User: Which surface does this antibody Fv cover on its target, a GxxExxY protein from the PVC group?

Target: MKHEALSRSVIGAAMAVLNELRPGLDEKVYENAMVVELKHRGHQVDQQSRFPVYYRESQVGVLVPDLIVDGVLIADPKVVSVFNDNHVAQMVGYLAISQLEVALLLNFKHAKLEWKRIVR

Starting design: VH: QVQLVESGGGLVKPGGSLRLSCVSSGFFLEVNVNSWVRQAPGGGLEWVANIAGLNEEKYYVDSVKGRFTSSRDNTKNSLFLQLNSLRAEDTGIYYCTRESETAYNWGQGTLVTVSS VL: DVVLTQSPLSLPVILGQPASISCRSSQSVLLSDDFSELNWFQQRPGQSPRRLIYKASDRSSGVPERFSGSGSGTDFTLEISRVEAEDVGIYYCMQIKKVPHTFGQGTKVEIK

The two are predicted to dock like this:
């Protein structure tokens, strides 16, 4: 399992954030709280990394993963009733463009953290 | 606390070579867009080269293609620009930069002087 | 290459008065219908540049509200609502829609 220990640390951080803040906040609040918690746990976090997509030297798109932990793992906080195919497709796109190997969807909507691990 | 610190500038004769370095902290090179931008004495800004992503996608301005090479060592948080076949018009302050969606950071610059 | 043309190139200003800088692009720098890939930078005397505006109109963190950007596609404006002494310097627009990325020629802002 690629980056298994890091995945557990990130999921643990998300659980700690959700337990402290509780459900009902905007997605950006959980994203910002994740940065604080991950740094507290000794991780470096790149927030709002920019991945432009070029075709023949012209930019045709840009992908912006919310969080990249220790330069290797994408973490994507969500506040949704359930994860759907679009959420997974977005993570697949992020992994393809960034060439990173693991992404975590993290759902803060409910009292118990829901998460999904996507591998490239 | 993003930091970028350039070094390796100096005085060199036309046709000579220099290797510029940029040591960074507070972000990972492989998940950001990094560029070199130069500024001639009393002049404006010119984007010169970049390196981006794990695949090390690179682009150069036409005036330096074949002469300059952008590279990096992610384990040392270091960017490099190899300057070959230098010309008088390459004289200037060379900055390394980092771009995310919401930030654009600059180093202090290193001076390159190409003169007989 | 995308050519950015700034106007004026020299802008004497009076403290407390508004100031405006234009940037025209030879090609559209619009990325889809949502935003333009255009930055504004400020370079104070003796300092490295800093970004004021990205996506034509979004203010970077820590940039005072007196700075605002507007425009889309090919025509862009940076405005300073009330000029302060610390605003002296050279202002550049930059496009990142196409490689090579390019800057305008710069606008020197000075107090009268």
């Amino acid at each position: 399992m690629k980056h298994e220990a890091l995945s557990r640390s990130v999921i643990g951080a998300a659980m700690a954030v959700l337990n402290e803040l509780r459900p009902g906040l905007d997605e950006k609040v959980y994203e910002n709280a994740m940065v604080v918690e991950l740094k507290h746990r000794g991780h470096q976090v790149d927030q709002q990394s920019r991945f432009p997509v070029y075709y023949r030297e012209s930019q045709v798109g840009v992908l912006v993963p919310d969080l990249i932990v220790d330069g290797v793992l994408i973490a994507d906080p969500k506040v949704v009733s359930v994860f759907n195919d679009n959420h997974v497709a977005q993570m697949v796109g992020y992994l393809a463009i960034s060439q990173l190997e693991v992404a975590l969807l993290l759902n803060f909507k409910h009292a118990k953290l829901e998460w999904k691990r996507i591998v490239r | 606390q993003v930091q970028l610190v350039e070094s390796g500038g100096g005085l060199v004769k036309p046709g000579g070579s220099l290797r510029l370095s940029c040591v960074s902290s507070g972000f990972f090179l492989e998940v950001n867009v990094n560029s070199w931008v130069r500024q001639a004495p009393g002049g404006g800004l010119e984007w010169v080269a970049n390196i981006a992503g794990l695949n090390e996608e690179k682009y150069y301005v036409d005036s330096v293609k074949g002469r300059f090479t952008s590279s990096r060592d992610n384990t040392k948080n270091s960017l490099f620009l190899q300057l070959n076949s230098l010309r008088a018009e390459d004289t200037g302050i060379y900055y390394c930069t980092r771009e995310s969606e919401t930030a654009y950071n600059w180093g202090q610059g290193t001076l390159v002087t190409v003169s007989s | 290459d995308v050519v950015l043309t700034q106007s004026p190139l020299s802008l004497p200003v009076i403290l407390g008065q508004p100031a405006s800088i234009s940037c025209r692009s030879s090609q559209s720098v619009l990325l889809s219908d949502d935003f333009s890939e255009l930055n504004w930078f400020q370079q104070r005397p003796g300092q490295s540049p800093r970004r004021l505006i990205y996506k034509a109109s979004d203010r970077s963190s820590g940039v005072p509200e007196r700075f605002s950007g507007s425009g889309s596609g090919t025509d862009f404006t940076l405005e300073i609502s009330r000029v302060e002494a610390e605003d002296v310097g050279i202002y550049y627009c930059m496009q990142i829609k196409k490689v090579p990325h390019t800057f305008g020629q710069g606008t020197k802002v000075e107090i009268k």

Reply: It covers mostly strands and loops, from target Q44 to G71, plus a patch around Q99 and L100. All structures and outcomes here are computed, not measured. Numbering runs sequentially along each chain, and residues without a heavy-chain or light-chain label are the target's.

User: The first candidate has heavy-chain F28K, L54Q and S100D. The phenylalanine packs on Q44, D70 and G71, the leucine on Q99 and L100, and the serine grazes Q47 through R50. Does this undermine predicted binding?

Reply: Yes, severely. No reliable pose emerges. Losing two hydrophobic side chains may be responsible, but the substitutions can't be separated.

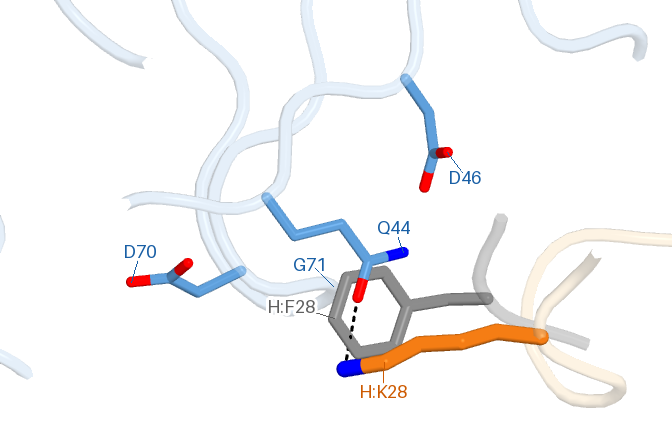
Heavy-chain F28K, old side chain gray and new orange, with target Q44, D46, D70 and G71 in blue. Each close-up shows one of several predicted models, with close polar atoms joined by dashes; some don't hold up in repeat predictions, and the text doesn't count them.

User: Would heavy-chain V33M and E101W with light-chain L31Q hurt? The valine touches P52, the glutamate salt-bridges R50 and contacts Q48 and V64, and the leucine lies along Q59 through V62.

Reply: Yes, it's predicted to hurt badly, and the binding mode is uncertain. Tryptophan cannot form the salt bridge, and glutamine probably suits that largely nonpolar strand less well.

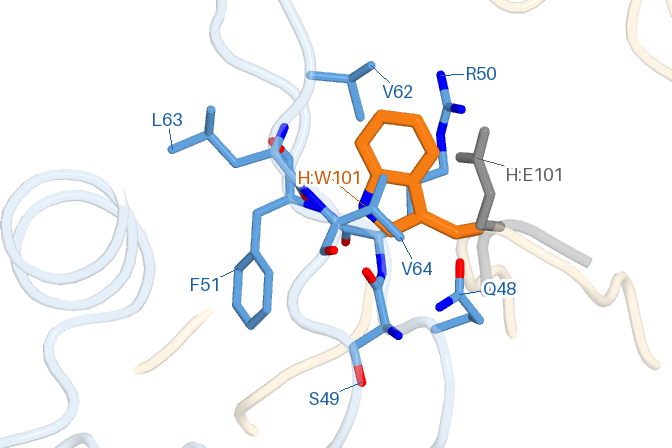
Heavy-chain E101W, laid onto the earlier pose, near target Q48, R50 and V64.

User: Do heavy-chain V31Y and N55S improve recognition? The valine sits against D46, F51, I68 and L100, its backbone bonded to S49. The asparagine brushes Q99.

Reply: No, predicted recognition worsens sharply. Tyrosine gains hydrogen bonds to the R50 and G71 backbones but loses D46 and S49, while serine makes no steady contact. The large ring may displace the loop.

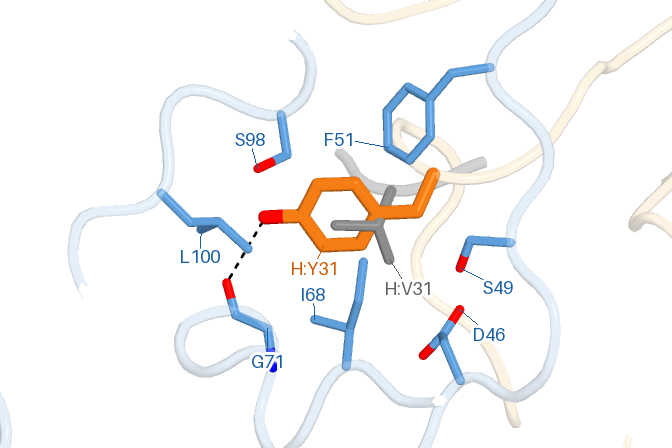
Heavy-chain V31Y among target D46, S49, F51, I68, G71 and L100.

User: Do heavy-chain F28L and light-chain V99I raise, lower or preserve binding? Besides its packing, the phenylalanine bonds to D46 through its backbone. The valine contacts Y54 and E57.

Reply: They raise predicted binding, making this the best design so far, and both carry forward. Leucine packs on Q44 and D46 and keeps the backbone bond. Isoleucine retains valine's contacts, though heavy-chain V31 loses L100. A snugger fit at either site could explain the gain.

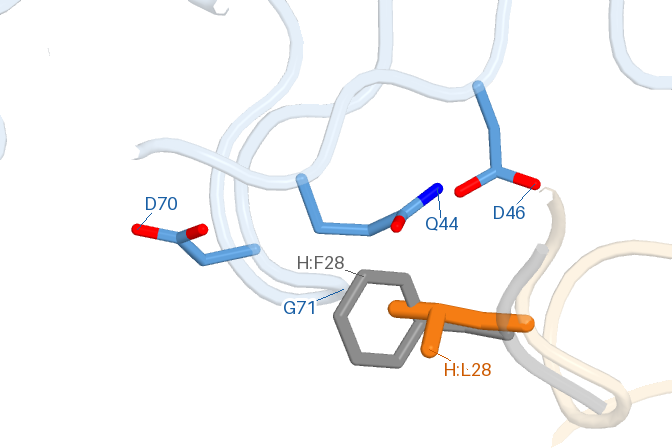
Heavy-chain F28L beside target Q44, D46, D70 and G71.

User: Heavy-chain E99 and light-chain E37 both salt-bridge R50, and the latter hydrogen-bonds to Q59. Do heavy-chain E99L and light-chain E37L compromise binding?

Reply: Yes, the prediction is far worse, with no dependable pose. Two leucines likely leave the arginine's charge poorly compensated.

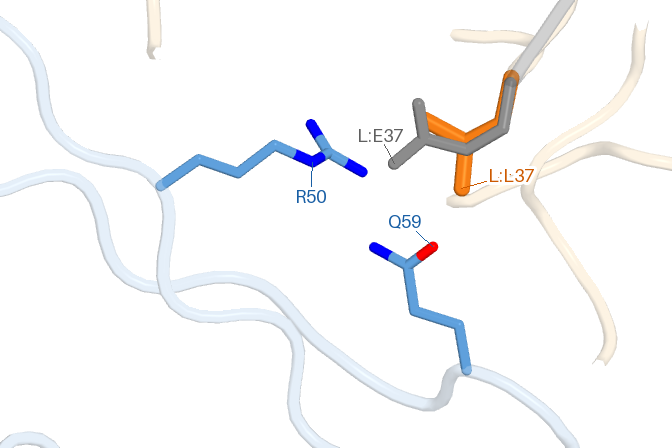
Light-chain E37L, laid onto the earlier pose, with target R50 and Q59.

User: Do heavy-chain L28F and N55G undermine the best design so far? The leucine touches Q44 and D46, and the asparagine now has a backbone hydrogen bond with Q99.

Reply: Yes, predicted binding falls. Phenylalanine regains D70 and G71, while glycine hardly reaches Q99. The lost bond or added flexibility may matter, as may the returning ring.

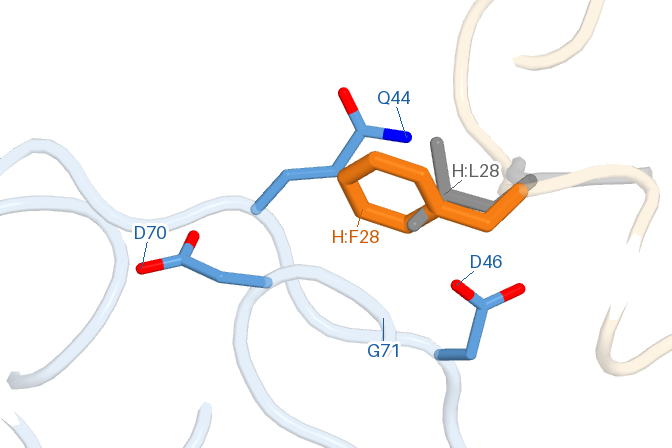
Heavy-chain L28F with target Q44, D46, D70 and G71.

User: Would heavy-chain S100F and light-chain I96M hurt? The serine skims Q47 through R50, and the isoleucine skims R50, Y54 and Q59.

Reply: Yes, they're expected to hurt greatly, and no trustworthy pose appears. Light contact need not mean spare room, and the phenyl ring may crowd the loop.

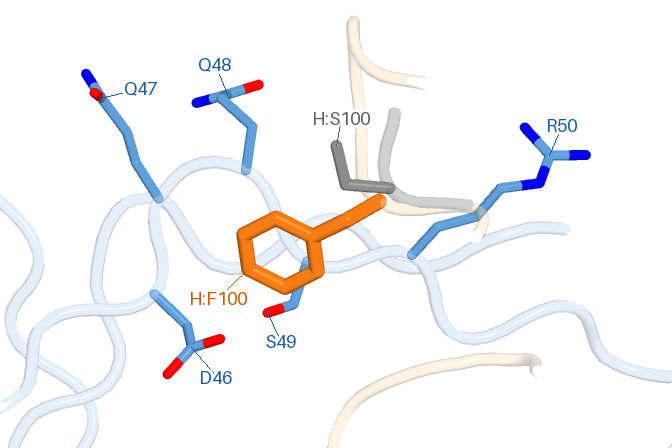
Heavy-chain S100F, laid onto the earlier pose, beside target D46 through R50.

User: Do heavy-chain F27N and E101R improve recognition? The phenylalanine grazes Q44 and D46, and the glutamate pairs with R50.

Reply: No, modelled recognition is much worse, and the pose is unresolved. Arginine probably repels R50, and removing the phenylalanine could also unsettle its own loop.

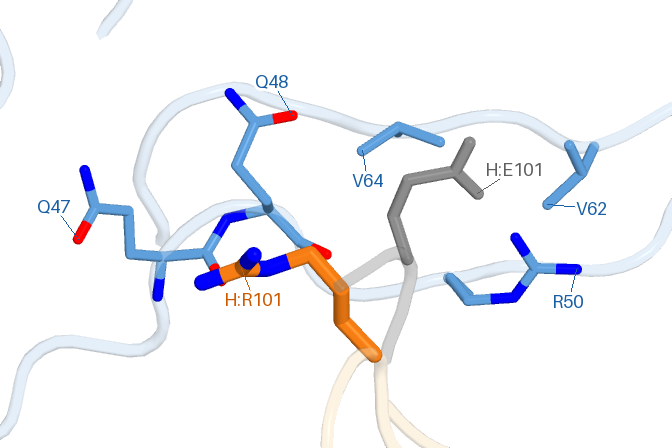
Heavy-chain E101R near target Q48, R50 and V64.

User: Which way do heavy-chain V31T, E101D and T102S move binding? The valine packs on D46, F51 and I68, the glutamate engages Q48, R50 and V64, and the threonine touches Q48.

Reply: They lower it steeply in the prediction. Aspartate keeps glutamate's contacts, but serine slips from Q48. The new threonine loses F51 and hydrogen-bonds to D46, while heavy-chain N32 loses its own bond there. A hydroxyl may suit this partly hydrophobic site poorly.

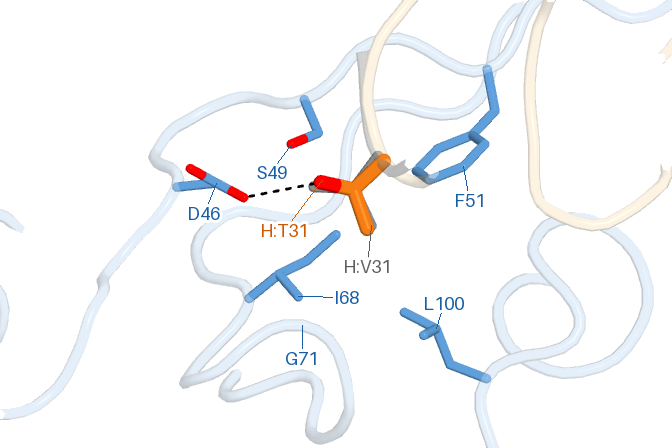
Heavy-chain V31T among target D46, S49, F51 and I68.

User: Do heavy-chain L28Y, N55T and Y59R compromise binding? The original residues contact Q44 and D46, Q99, and E57, respectively.

Reply: Yes, predicted binding drops. The new tyrosine reaches D70 and G71, and threonine packs on Q99 without the hydrogen bond. Arginine touches Y54 rather than pairing with E57. Those lost interactions may outweigh the added packing.

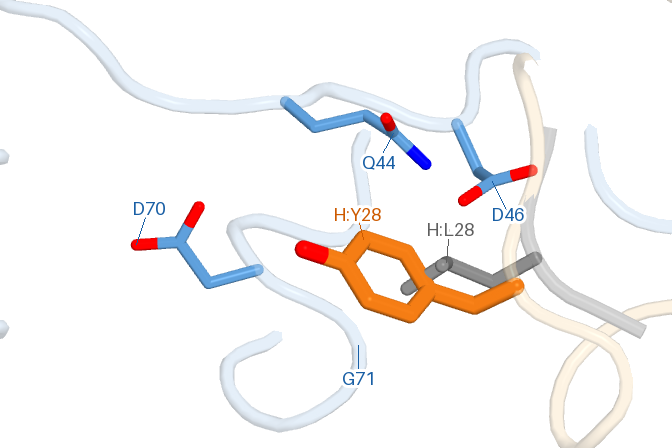
Heavy-chain L28Y with target Q44, D46, D70 and G71.

User: Do heavy-chain L54Y and S100Y undermine binding? The leucine rests on Q99 and L100, and the serine lightly meets Q47 through R50.

Reply: Yes, the computed loss is large, with no credible pose. Either ring may be too bulky for its site.

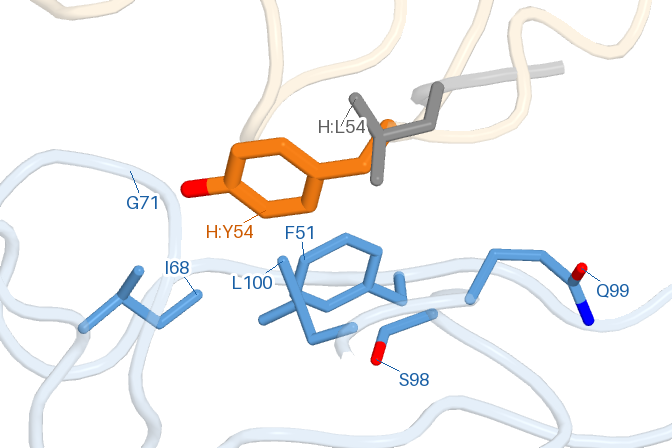
Heavy-chain L54Y near target S98, Q99 and L100.

User: Would heavy-chain V33I and N55R with light-chain K98Q hurt? The valine touches P52, the asparagine bonds with Q99, and the lysine just brushes E57 and S58.

Reply: No, they should help, and all three carry forward in the new best design so far. Isoleucine adds packing on R50, and glutamine hydrogen-bonds to S58, though heavy-chain V31 loses F51. Arginine packs on Q99 and bonds to the A96 and I97 backbones, where a helix end plausibly welcomes positive charge. Any of the three could contribute.

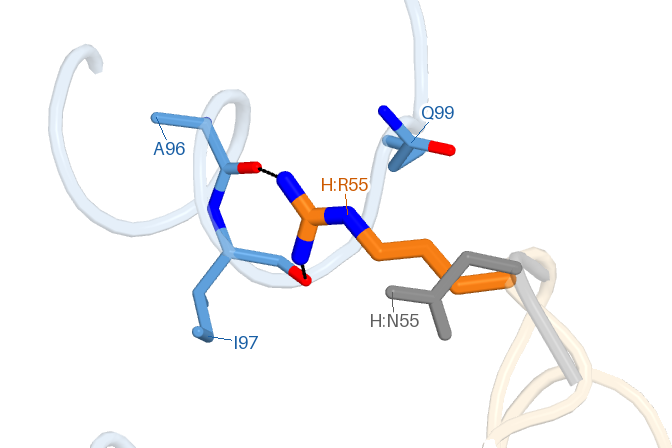
Heavy-chain N55R with target A96, I97 and Q99.

User: Do heavy-chain V31A and E101D improve recognition? The valine now packs on D46, I68 and L100, and the glutamate still meets Q48, R50 and V64.

Reply: No, predicted recognition worsens. Alanine loses I68 and L100, while aspartate retains its partners. Lost hydrophobic packing is the visible explanation, though the shorter acid may also cost something.

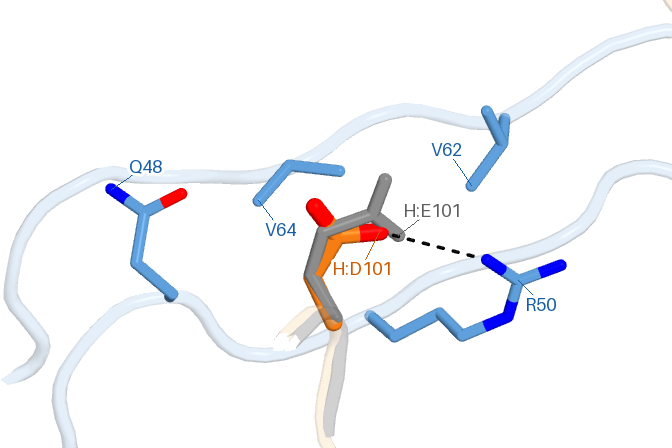
Heavy-chain E101D with target Q48, R50, V62 and V64.

User: Do heavy-chain L28I and S100Y with light-chain I99T raise, lower or preserve binding? The leucine now packs on Q44 and D70, the serine borders Q47 through R50, and the isoleucine contacts Y54 and E57.

Reply: They lower predicted binding greatly, leaving no convincing pose. Crowding by tyrosine is again a suspect, and threonine offers Y54 less nonpolar surface.

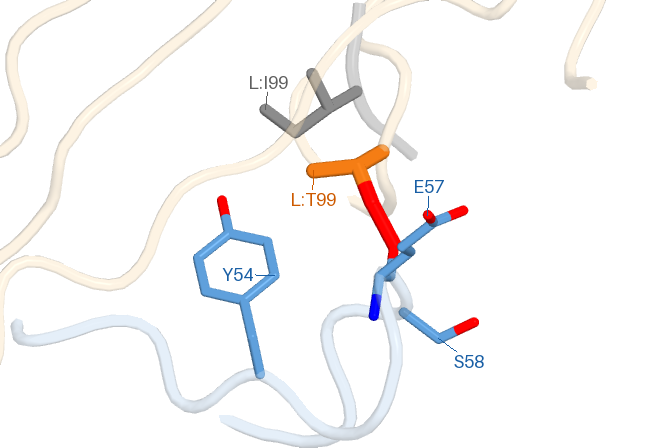
Light-chain I99T beside target Y54, E57 and S58.

User: Do heavy-chain L28P and S100T compromise binding? The leucine's backbone bonds to D46, and the serine grazes Q47 through R50.

Reply: Yes, heavily, according to the prediction. Proline touches only Q44, and threonine still makes little contact. Heavy-chain V31 and N32 lose their hydrogen bonds to S49 and D46. Proline has no backbone NH to donate, which probably helps unseat the loop.

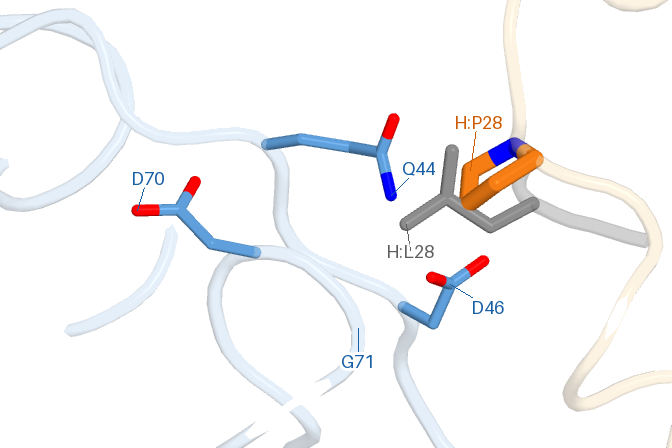
Heavy-chain L28P with target Q44, D46, D70 and G71.

User: Which design is best overall?

Reply: The one with heavy-chain F28L, V33I and N55R and light-chain K98Q and V99I. It is predicted to bind far better than the start, with a confidently modelled interface.

Final design: VH: QVQLVESGGGLVKPGGSLRLSCVSSGFLLEVNINSWVRQAPGGGLEWVANIAGLREEKYYVDSVKGRFTSSRDNTKNSLFLQLNSLRAEDTGIYYCTRESETAYNWGQGTLVTVSS VL: DVVLTQSPLSLPVILGQPASISCRSSQSVLLSDDFSELNWFQQRPGQSPRRLIYKASDRSSGVPERFSGSGSGTDFTLEISRVEAEDVGIYYCMQIKQIPHTFGQGTKVEIK

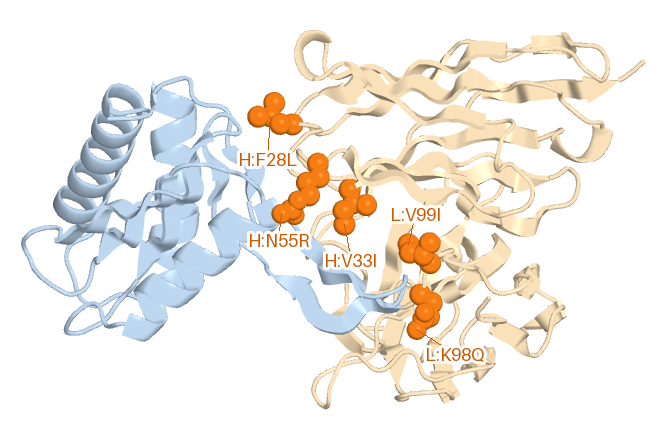
The final complex, target pale blue and binder pale orange, with changed side chains as orange spheres.

User: What does this target want from a binder?

Reply: The predictions favor acids around R50, supplied by heavy-chain E99 and E101 and light-chain E37. They favor medium aliphatic side chains at heavy-chain 28, 31, 33 and 54 and light-chain 31 and 99, with hydrogen bonds to D46, S49 and the E57 to Q59 stretch intact. Heavy-chain R55 and light-chain Q98 add polar contacts at the helix end and S58.

They disfavor removing those acids, proline at heavy-chain 28, and rings at heavy-chain 31 or 54. Every candidate replacing heavy-chain S100 fares far worse, so a small serine looks safest there. Because substitutions always come in groups, each single-position preference remains an inference.